# A nanobody against a Mesorhizobium DUF6894 protein

A tyrosine, set in a helix among acidic neighbours, was the landmark of this site on the DUF6894 domain-containing protein from Mesorhizobium. Nearby, strands offered a valine and a phenylalanine, and a loop carried a run of carboxylates.

Target sequence: MALYYFDVRDNDRLFPDDEGTRLAGGLNAARAEAFAALADYVREIAPPDRRCCLAIEVRDEHSQPILKATMTFEFELIGRQI

Starting nanobody: QVQLVESGGGMVQPGGSLRLSCAASGFTFEIKYMSWVRRAPGKGPEWVSTIGVFGGRAYYADSVKGRFTISRDNAKNTLYLQMNSLKPEDTALYYCARNKRPSGPSGEYDHWGQGTQVTVSS

The predicted pose of the binder on its target:
Amino acid sequence: MALYYFDVRDNDRLFPDDEGTRLAGGLNAARAEAFAALADYVREIAPPDRRCCLAIEVRDEHSQPILKATMTFEFELIGRQI
Amino acid sequence: QVQLVESGGGMVQPGGSLRLSCAASGFTFEIKYMSWVRRAPGKGPEWVSTIGVFGGRAYYADSVKGRFTISRDNAKNTLYLQMNSLKPEDTALYYCARNKRPSGPSGEYDHWGQGTQVTVSS
């Protein structure tokens, strides 16, 4: 098992994962966990006005970045504004 | 160091209300699923409720739906459980628990408080 840290980035705000999670299965497990966490966090965040960028930034036990899972959406009003 | 400290337990009559609090420290509270788990006398742990990250969706065991409300105040690093219409079967030691995984509600917890006793009797 290895230790991974799953930081959450909401646009410019970073919410650090101070203790991390031990996972069996190495990078493949970390990728799967980041994907699942990203999906959950998207459901919990209020809809943005125009653009939202949410990411899970994964670090290994030496605090080295090893992957980033990002979701970006963009809202565009079409036609006449009320 | 992660700490979870429960409070607000006590003795109440059936039909009464209590509000439990859990003061959290030593971690980024907003990004953790947080749960209430209870242990009745002579029984194993029973999941009660979970609240999602940031301030998100609440989940409840069938036995408490409509009577209990979980909430969180991320500015105060505090988890709450409002318990209304209490019944004798709600008598238990109530624990604040931090969910282990960053994704979804699960039955895995990595930190627990010491618990606060709730007793419902005539």
């Amino acid at each position: 098992m290895a230790l991974y840290y799953f930081d959450v980035r909401d646009n410019d705000r970073l919410f650090p994962d101070d203790e991390g999670t031990r996972l069996a299965g190495g990078l493949n497990a970390a990728r799967a966990e980041a994907f699942a966490a990203l999906a959950d966090y998207v459901r919990e965040i209020a809809p943005p006005d125009r653009r939202c960028c949410l990411a899970i930034e994964v670090r290994d036990e030496h605090s080295q970045p090893i992957l980033k899972a990002t979701m970006t959406f963009e809202f565009e009003l079409i036609g006449r504004q009320i | 160091q992660v700490q979870l400290v429960e409070s607000g337990g006590g003795m109440v009559q059936p039909g009464g209300s209590l509000r439990l609090s859990c003061a959290a420290s030593g971690f980024t509270f907003e990004i953790k699923y947080m749960s209430w788990v209870r242990r009745a006398p002579g029984k194993g742990p029973e999941w009660v409720s979970t609240i999602g990250v940031f301030g998100g969706r609440a989940y409840y065991a069938d036995s408490v739906k409509g009577r209990f409300t979980i909430s969180r105040d991320n500015a105060k690093n505090t988890l709450y459980l409002q318990m209304n219409s209490l019944k004798p079967e709600d008598t238990a030691l109530y624990y604040c628990a931090r969910n282990k995984r960053p994704s979804g509600p699960s039955g895995e917890y990595d930190h627990w408080g010491q618990g606060t006793q709730v007793t419902v009797s005539s």

The structures and outcomes described here were all predicted by a model, and none was tested experimentally. Numbering is sequential along each chain and follows no antibody scheme.

At the start, the binder's CDR1 lay over target Phe15, CDR2 reached the helix at Tyr41 and Glu44, and CDR3 ran from loop residue Glu19 to helix residues Glu33 and Asp40. Each round edited the best design so far, called the baseline.

## Along the target helix

Round 1 combined Arg57Thr and Tyr59Arg in CDR2. Arg57 hydrogen-bonded through its backbone to target Glu44 and sat near the like charge of target Arg43, while Tyr59 had no lasting contact. Introducing the pair gave essentially no shift in predicted binding, and the baseline stood. Thr57 kept the backbone bond and added a side-chain bond to Glu44, whereas Arg59 found no partner. Relieving the repulsion was apparently worth little, unless the other edit offset it.

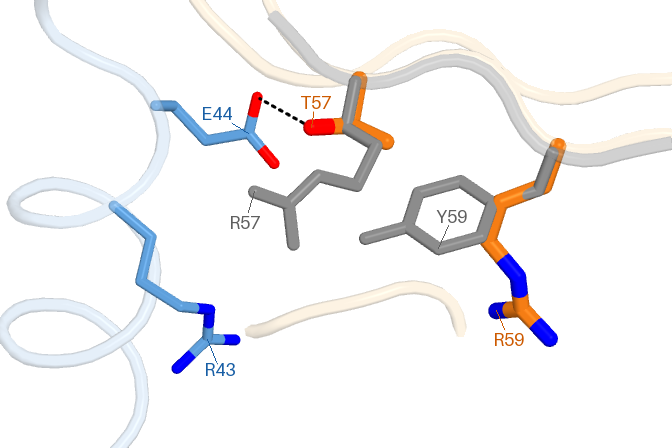
Arg57Thr and Tyr59Arg, with old side chains in gray, new ones in orange, and target Arg43 and Glu44 in blue. Throughout, dashed lines are the polar contacts of just the one model drawn; some don't hold up in repeat predictions, and the text doesn't count them.

Round 2 made Tyr33Phe in CDR1 and Ser103Gly in CDR3. Binder Tyr33 grazed target Asp40 and Glu44; Ser103 hydrogen-bonded to target Glu33 and rested on Ala36 and Ala37. The model returned impaired binding, and the edits were dropped. Phe33 settled against the helix, but Gly103 only brushed it, and binder Thr28 lost its bonds to target Asp18. Losing the serine's hold may have outweighed the added aromatic packing.

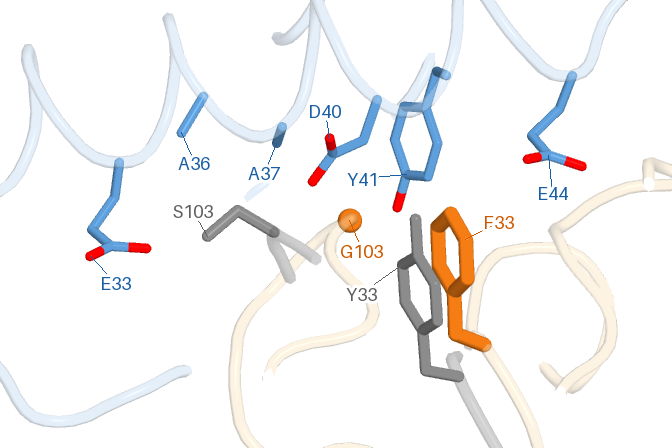
Ser103Gly and Tyr33Phe beside target Glu33, Ala37, Asp40, Tyr41 and Glu44.

Round 3 tried Val53Ile in CDR2 and Pro105Ser in CDR3. Val53 lay against target Tyr41 and Glu44, and Pro105 had no regular partner. Edited this way, the binder was predicted to bind more strongly, and it became the baseline. Ile53 kept the same neighbours and Ser105 grazed target Asp40. Binder Tyr33 and Arg57 gained packing on the helix, though binder Ile31 lost its backbone bond to Tyr41. A fuller hydrophobic contact or a more pliable loop could have helped.

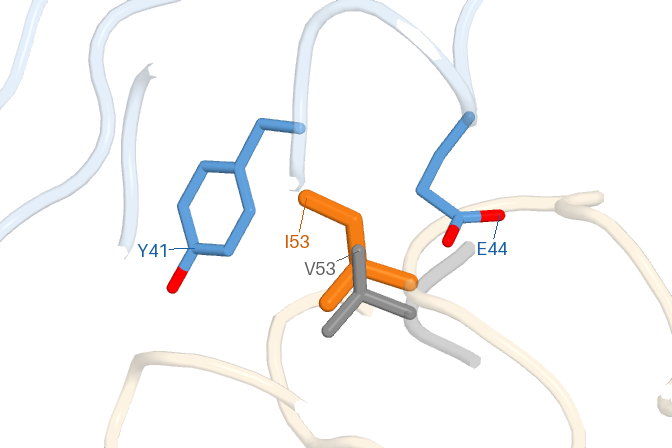
Val53Ile beside target Tyr41 and Glu44.

## The strand patch and the acidic loop

Round 4 paired Phe27Asn with Phe54Arg. Phe27 skimmed target Asp18, while Phe54 covered target Val8 and Phe15. What the edits did to predicted binding was weaken it severely, and they were discarded. The model could not place this variant reliably. A charged group would plausibly suit that greasy patch poorly, although removing Phe27 might also have unsettled CDR1.

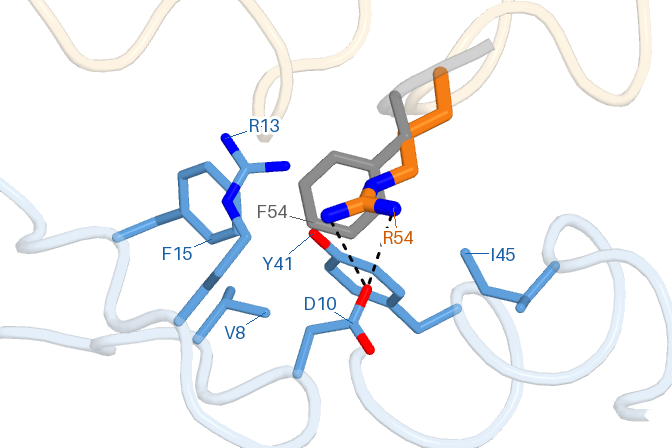
Phe54Arg among target Val8, Asp10, Arg13, Phe15, Tyr41 and Ile45.

Round 5 made Ile31Thr and His111Glu. Ile31 sat against target Val8, Phe15 and Asp17, and His111 just reached target Glu19. Introducing these brought a large decline in modelled binding, so the baseline held. Thr31 retained only Phe15, Glu111 put a negative charge beside Glu19, and binder Tyr59 lost a bond it had by then formed to target Glu44. Both thinner packing and repulsion were plausible costs.

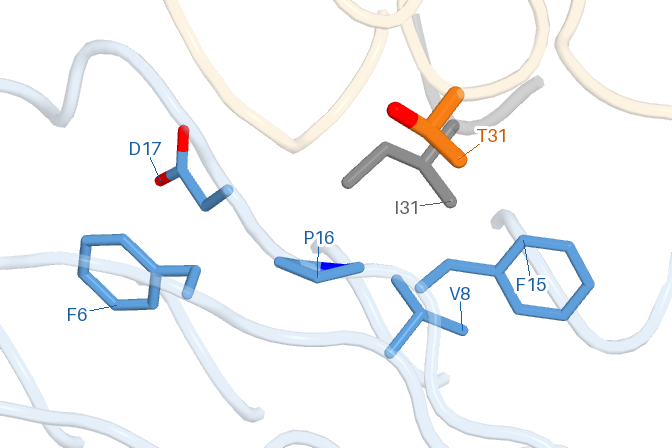
Ile31Thr near target Val8, Phe15 and Asp17.

Round 6 tried Ile31Met and Lys32Tyr. Ile31 had the same neighbours as before, and Lys32 formed a salt bridge with target Asp17. The model reported improved binding, and both edits were carried forward. Met31 touched target Val8, Phe15 and Tyr41, and Tyr32 hydrogen-bonded to Glu19. Binder Arg101 gained bonds to the target's Phe6 backbone, Thr21 and Tyr41, while binder Thr28 lost contacts around Phe15. The benefit may have come partly from this reseating of CDR3.

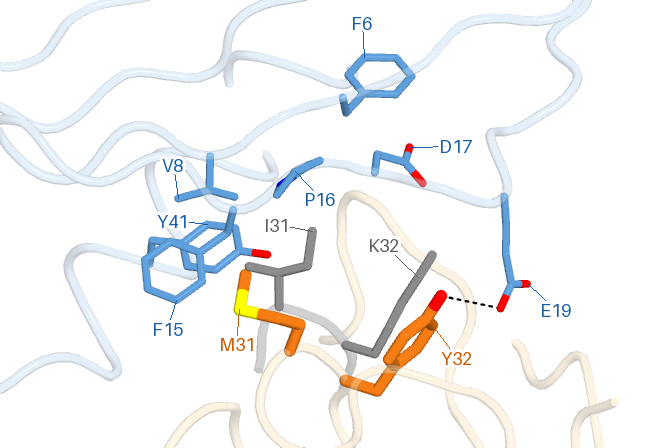
Ile31Met and Lys32Tyr with target Val8, Phe15, Asp17, Glu19 and Tyr41.

## Both ends of the helical face

Round 7 combined Tyr33Arg and Pro102Leu. Tyr33 lay on target Asp40 and Glu44, hydrogen-bonding to the latter; Pro102 nestled among target Phe6, Thr21, Glu33 and Ala37. So edited, the binder was expected to bind far less strongly, and it was set aside. Arg33 made a salt bridge with Glu44, but binder Ile53 and Tyr59 lost their contacts there, and Leu102 no longer reached Ala37. The new ion pair apparently could not pay for a disturbed fit.

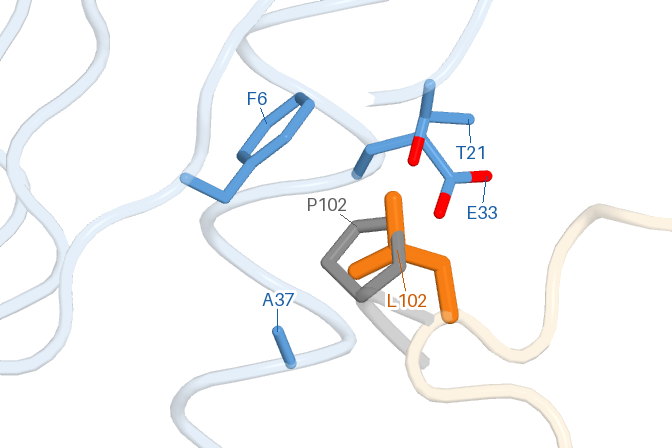
Pro102Leu among target Phe6, Thr21, Glu33 and Ala37.

Round 8 made Arg57Glu and Tyr59His. Both old residues hydrogen-bonded to target Glu44, Arg57 through its backbone while also leaning on it. The effect on computed binding was to weaken it, and neither edit stayed. Glu57 still touched Glu44, but both bonds vanished, and some packing by binder Ile53, Phe54 and Pro102 went too. Placing one carboxylate beside another probably added to the cost.

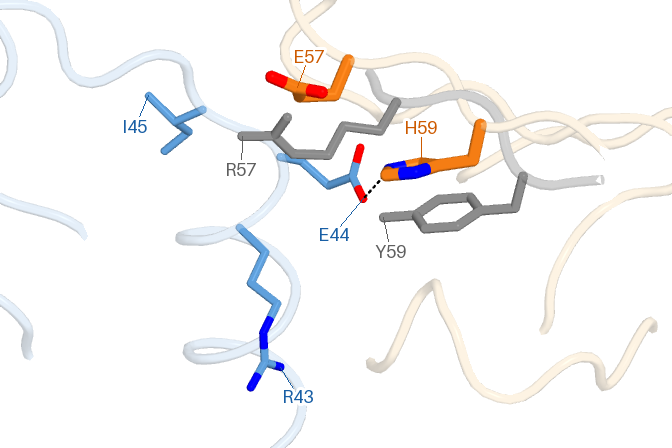
Arg57Glu and Tyr59His beside target Arg43, Glu44 and Ile45.

## CDR1 over Phe15, and the neighbouring CDR3

Round 9 paired the reversion Met31Ile with Asn99Gly. Met31 touched target Val8, Phe15 and Tyr41, and Asn99 had no persistent contact. Introducing them gave an improvement in predicted binding and a new baseline. Ile31 kept Val8 and Phe15, binder Thr28 and Glu30 settled onto Phe15, and Thr28 regained its bond to the target's Pro16 backbone. Gly99 remained out of contact, so any contribution was presumably indirect, perhaps through loop shape.

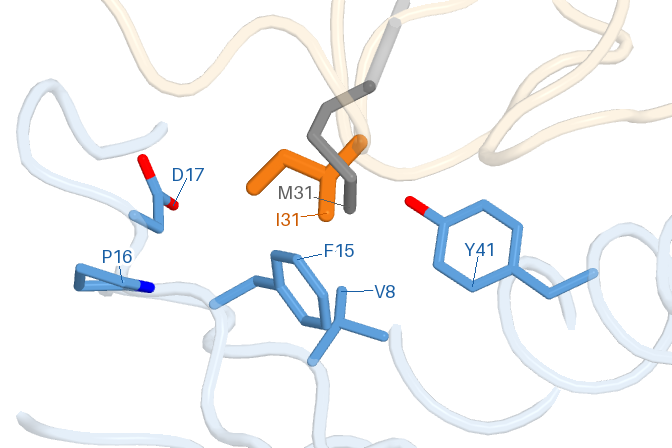
Met31Ile near target Val8, Phe15, Pro16 and Tyr41.

Round 10 tried Glu30Tyr and Arg98Ser. Glu30 rested on target Phe15, and Arg98 was salt-bridged to target Glu19. The model's verdict was greatly impaired binding, leaving the baseline unchanged. No trustworthy pose emerged. Serine cannot replace the ion pair, which made it a likely culprit, though the bulky tyrosine could not be excluded.

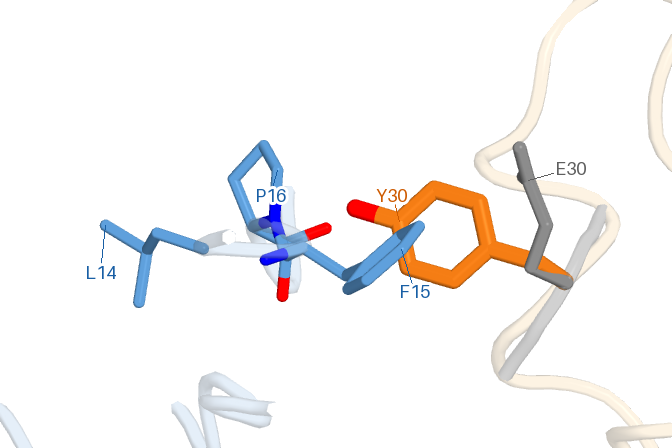
Glu30Tyr, laid onto the earlier design's pose, beside target Leu14, Phe15 and Pro16.

Round 11 made Ile31Tyr and Gly104His. Ile31 covered target Val8 and Phe15, and the Gly104 backbone bonded to target Asp40. With these edits the binder was predicted to bind much less strongly, and it was not kept. His104 preserved the bond and added helix packing, but Tyr31 left Val8 for Pro16, and binder Thr28 and Glu30 came off Phe15. The ring may have been too large for the isoleucine's niche.

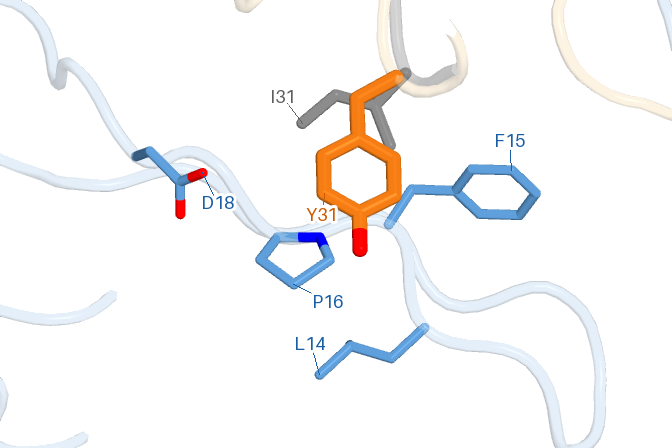
Ile31Tyr, with the old binder laid onto the new pose, near target Leu14, Phe15, Pro16 and Asp18.

## Around Tyr41

Round 12 restored starting residues with Ile53Val and Ser105Pro. Ile53 lay on target Tyr41 and Glu44, and Ser105 by now hydrogen-bonded to target Asp40. What this did to predicted binding was leave it about as it was, so the baseline retained Ile53 and Ser105. Val53 kept the same partners, Pro105 let go, and binder Ser103 switched from target Asp40 to Glu33. That switch may have compensated; the advantage seen in round 3 seemed to depend on the surrounding sequence.

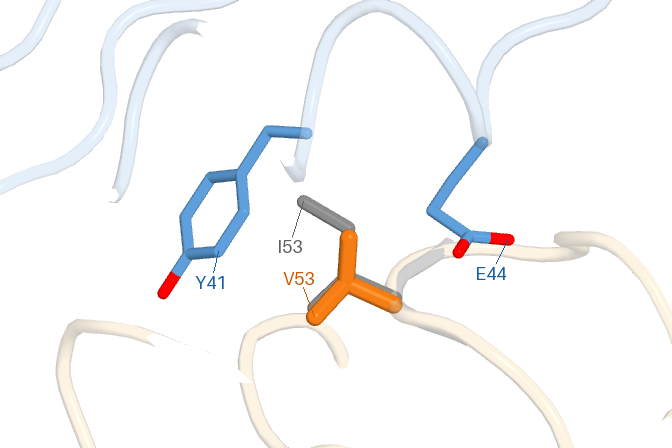
Ile53Val beside target Tyr41 and Glu44.

Round 13 combined Phe54Val and Arg101Gln. Phe54 touched target Val8, Asp10 and Phe15. Arg101 formed a salt bridge with target Asp17 and hydrogen bonds with Phe6, Thr21 and Tyr41. Introducing the pair produced a steep decline in modelled binding, and it was rejected. With no dependable pose to inspect, the likeliest reading was that valine was too small for the patch, that neutral glutamine could not sustain the arginine's network, or both.

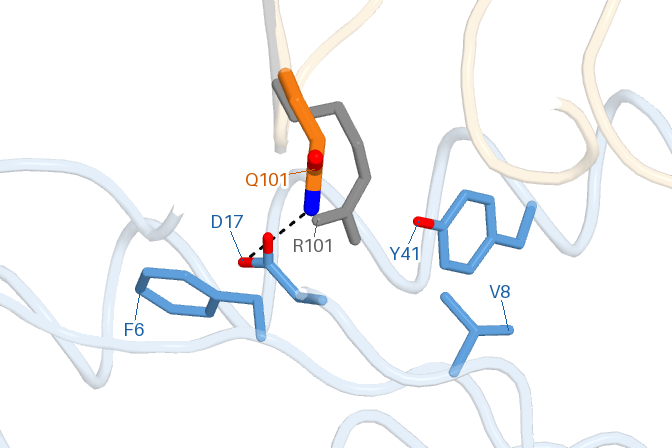
Arg101Gln among target Phe6, Val8, Asp17 and Tyr41.

Round 14 made Ile31Tyr and Ile53Tyr. Ile31 sat on target Val8 and Phe15, and Ile53 on target Tyr41 and Glu44. The model returned severely impaired binding, and the baseline stood. Tyr31 bonded to the target's Phe6 backbone and Tyr53 to Asp40, but the nanobody shifted and its Arg101 lost its bonds to Phe6 and Thr21. Extra bulk probably displaced it. Both variants carrying Tyr31 fared badly, although neither isolated that edit.

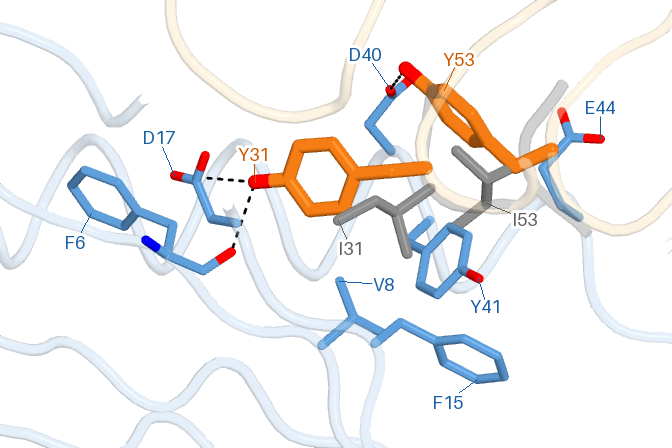
Ile31Tyr and Ile53Tyr with target Phe6, Val8, Phe15, Asp40, Tyr41 and Glu44.

## The flanking carboxylates, Glu19 and Glu44

Round 15 tried Tyr59Phe and Arg98Thr. Tyr59 hydrogen-bonded to target Glu44, and Arg98 paired with target Glu19. Thus edited, the binder was expected to bind far more weakly, and it was dropped. Phe59 only skimmed Glu44, and Thr98 had no stable contact. The pose moved, with binder Lys100 taking over target Asp17 from Arg101. Releasing polar anchors on both flanks likely let the nanobody slide.

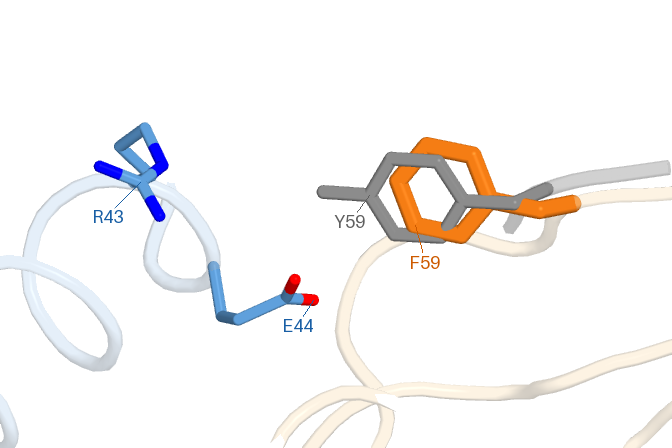
Tyr59Phe beside target Arg43 and Glu44.

Round 16 made Tyr32His and Arg98Lys. Both old residues held target Glu19, by a hydrogen bond and a salt bridge respectively. What the edits did to computed binding was weaken it, and neither was kept. His32 and Lys98 made the same kinds of interaction, so the contacts did not explain the loss. The geometry of arginine's broad guanidinium or tyrosine's longer reach might have mattered.

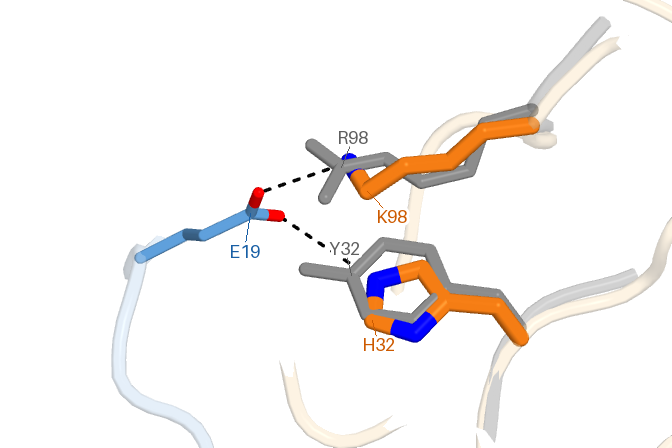
Tyr32His and Arg98Lys around target Glu19.

Round 17 paired Tyr33Phe with Arg98Phe. Tyr33 lay against target Tyr41 and Glu44 and hydrogen-bonded to the latter, while Arg98 held target Glu19. Introducing the phenylalanines gave a large drop in predicted binding, and the baseline remained. The model found no convincing placement. Removing a hydroxyl and a positive charge presumably left both carboxylates less well satisfied.

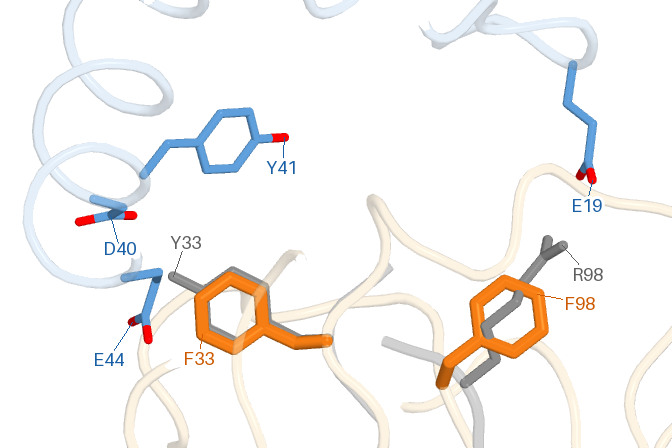
Tyr33Phe and Arg98Phe, laid onto the earlier design's pose, with target Glu19, Asp40, Tyr41 and Glu44.

Round 18 made Ile53Val and Arg57Tyr. Ile53 touched target Tyr41 and Glu44, and the Arg57 backbone bonded to Glu44. The model reported virtually unaltered binding, so the baseline was not replaced. Val53 kept its partners, and Tyr57 preserved the backbone bond while leaning on Glu44. A main-chain contact could explain why position 57 accepted threonine and tyrosine, whereas the glutamate variant, which lost that bond, did worse.

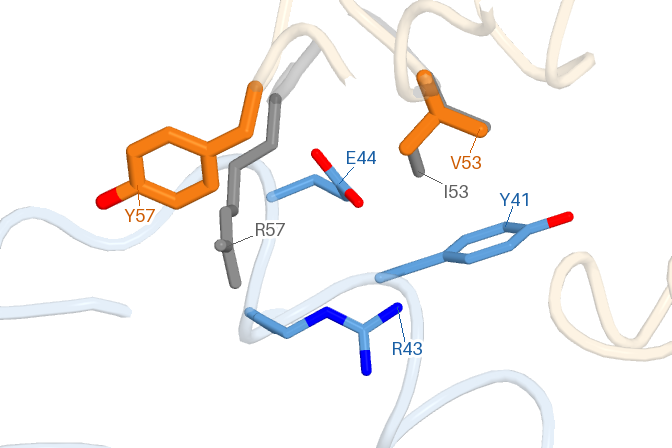
Arg57Tyr and Ile53Val near target Tyr41, Arg43 and Glu44.

## The whole interface

The best design was the one from round 9, predicted to bind far better than the start. It carried Lys32Tyr, Val53Ile, Asn99Gly and Pro105Ser.

Final sequence: QVQLVESGGGMVQPGGSLRLSCAASGFTFEIYYMSWVRRAPGKGPEWVSTIGIFGGRAYYADSVKGRFTISRDNAKNTLYLQMNSLKPEDTALYYCARGKRPSGSSGEYDHWGQGTQVTVSS

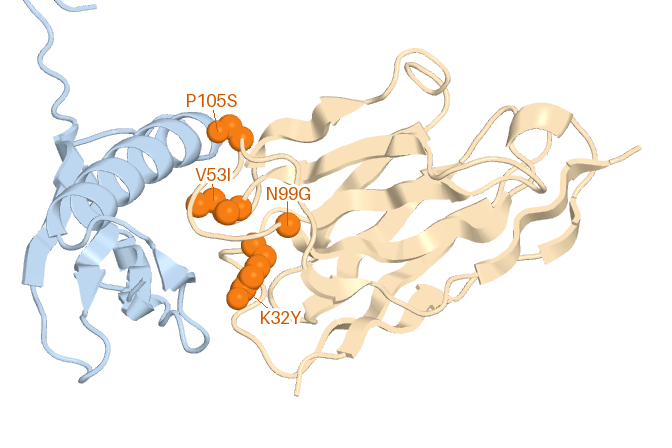
The final complex, with the target in pale blue, the binder in pale orange and side chains that differ from the start as orange spheres.

Because edits came in pairs, preferences at single positions remained inferences. The predictions favored hydrophobic cover for target Val8 and Phe15, from isoleucine or methionine at binder position 31 and phenylalanine at 54. Isoleucine or valine at 53 suited target Tyr41, and proline at 102 fitted between strand and helix.

Around that core, they favored partners for the target's carboxylates. Binder Arg98 and Tyr32 served Glu19, and every variant lacking Arg98 did worse, even with lysine there. Binder Arg101 served Asp17, Tyr33 and Tyr59 offered hydroxyls to Glu44, and small residues at 103 to 105 bonded to Asp40. Position 57 was permissive so long as its backbone bond survived.

The predictions disfavored designs that put new acids beside target Glu19 or Glu44, replaced the hydrophobic cover with smaller or charged side chains, or crowded tyrosine into binder position 31. Fresh hydrogen bonds and salt bridges were no guarantee of better predicted binding when they came at the expense of these anchors.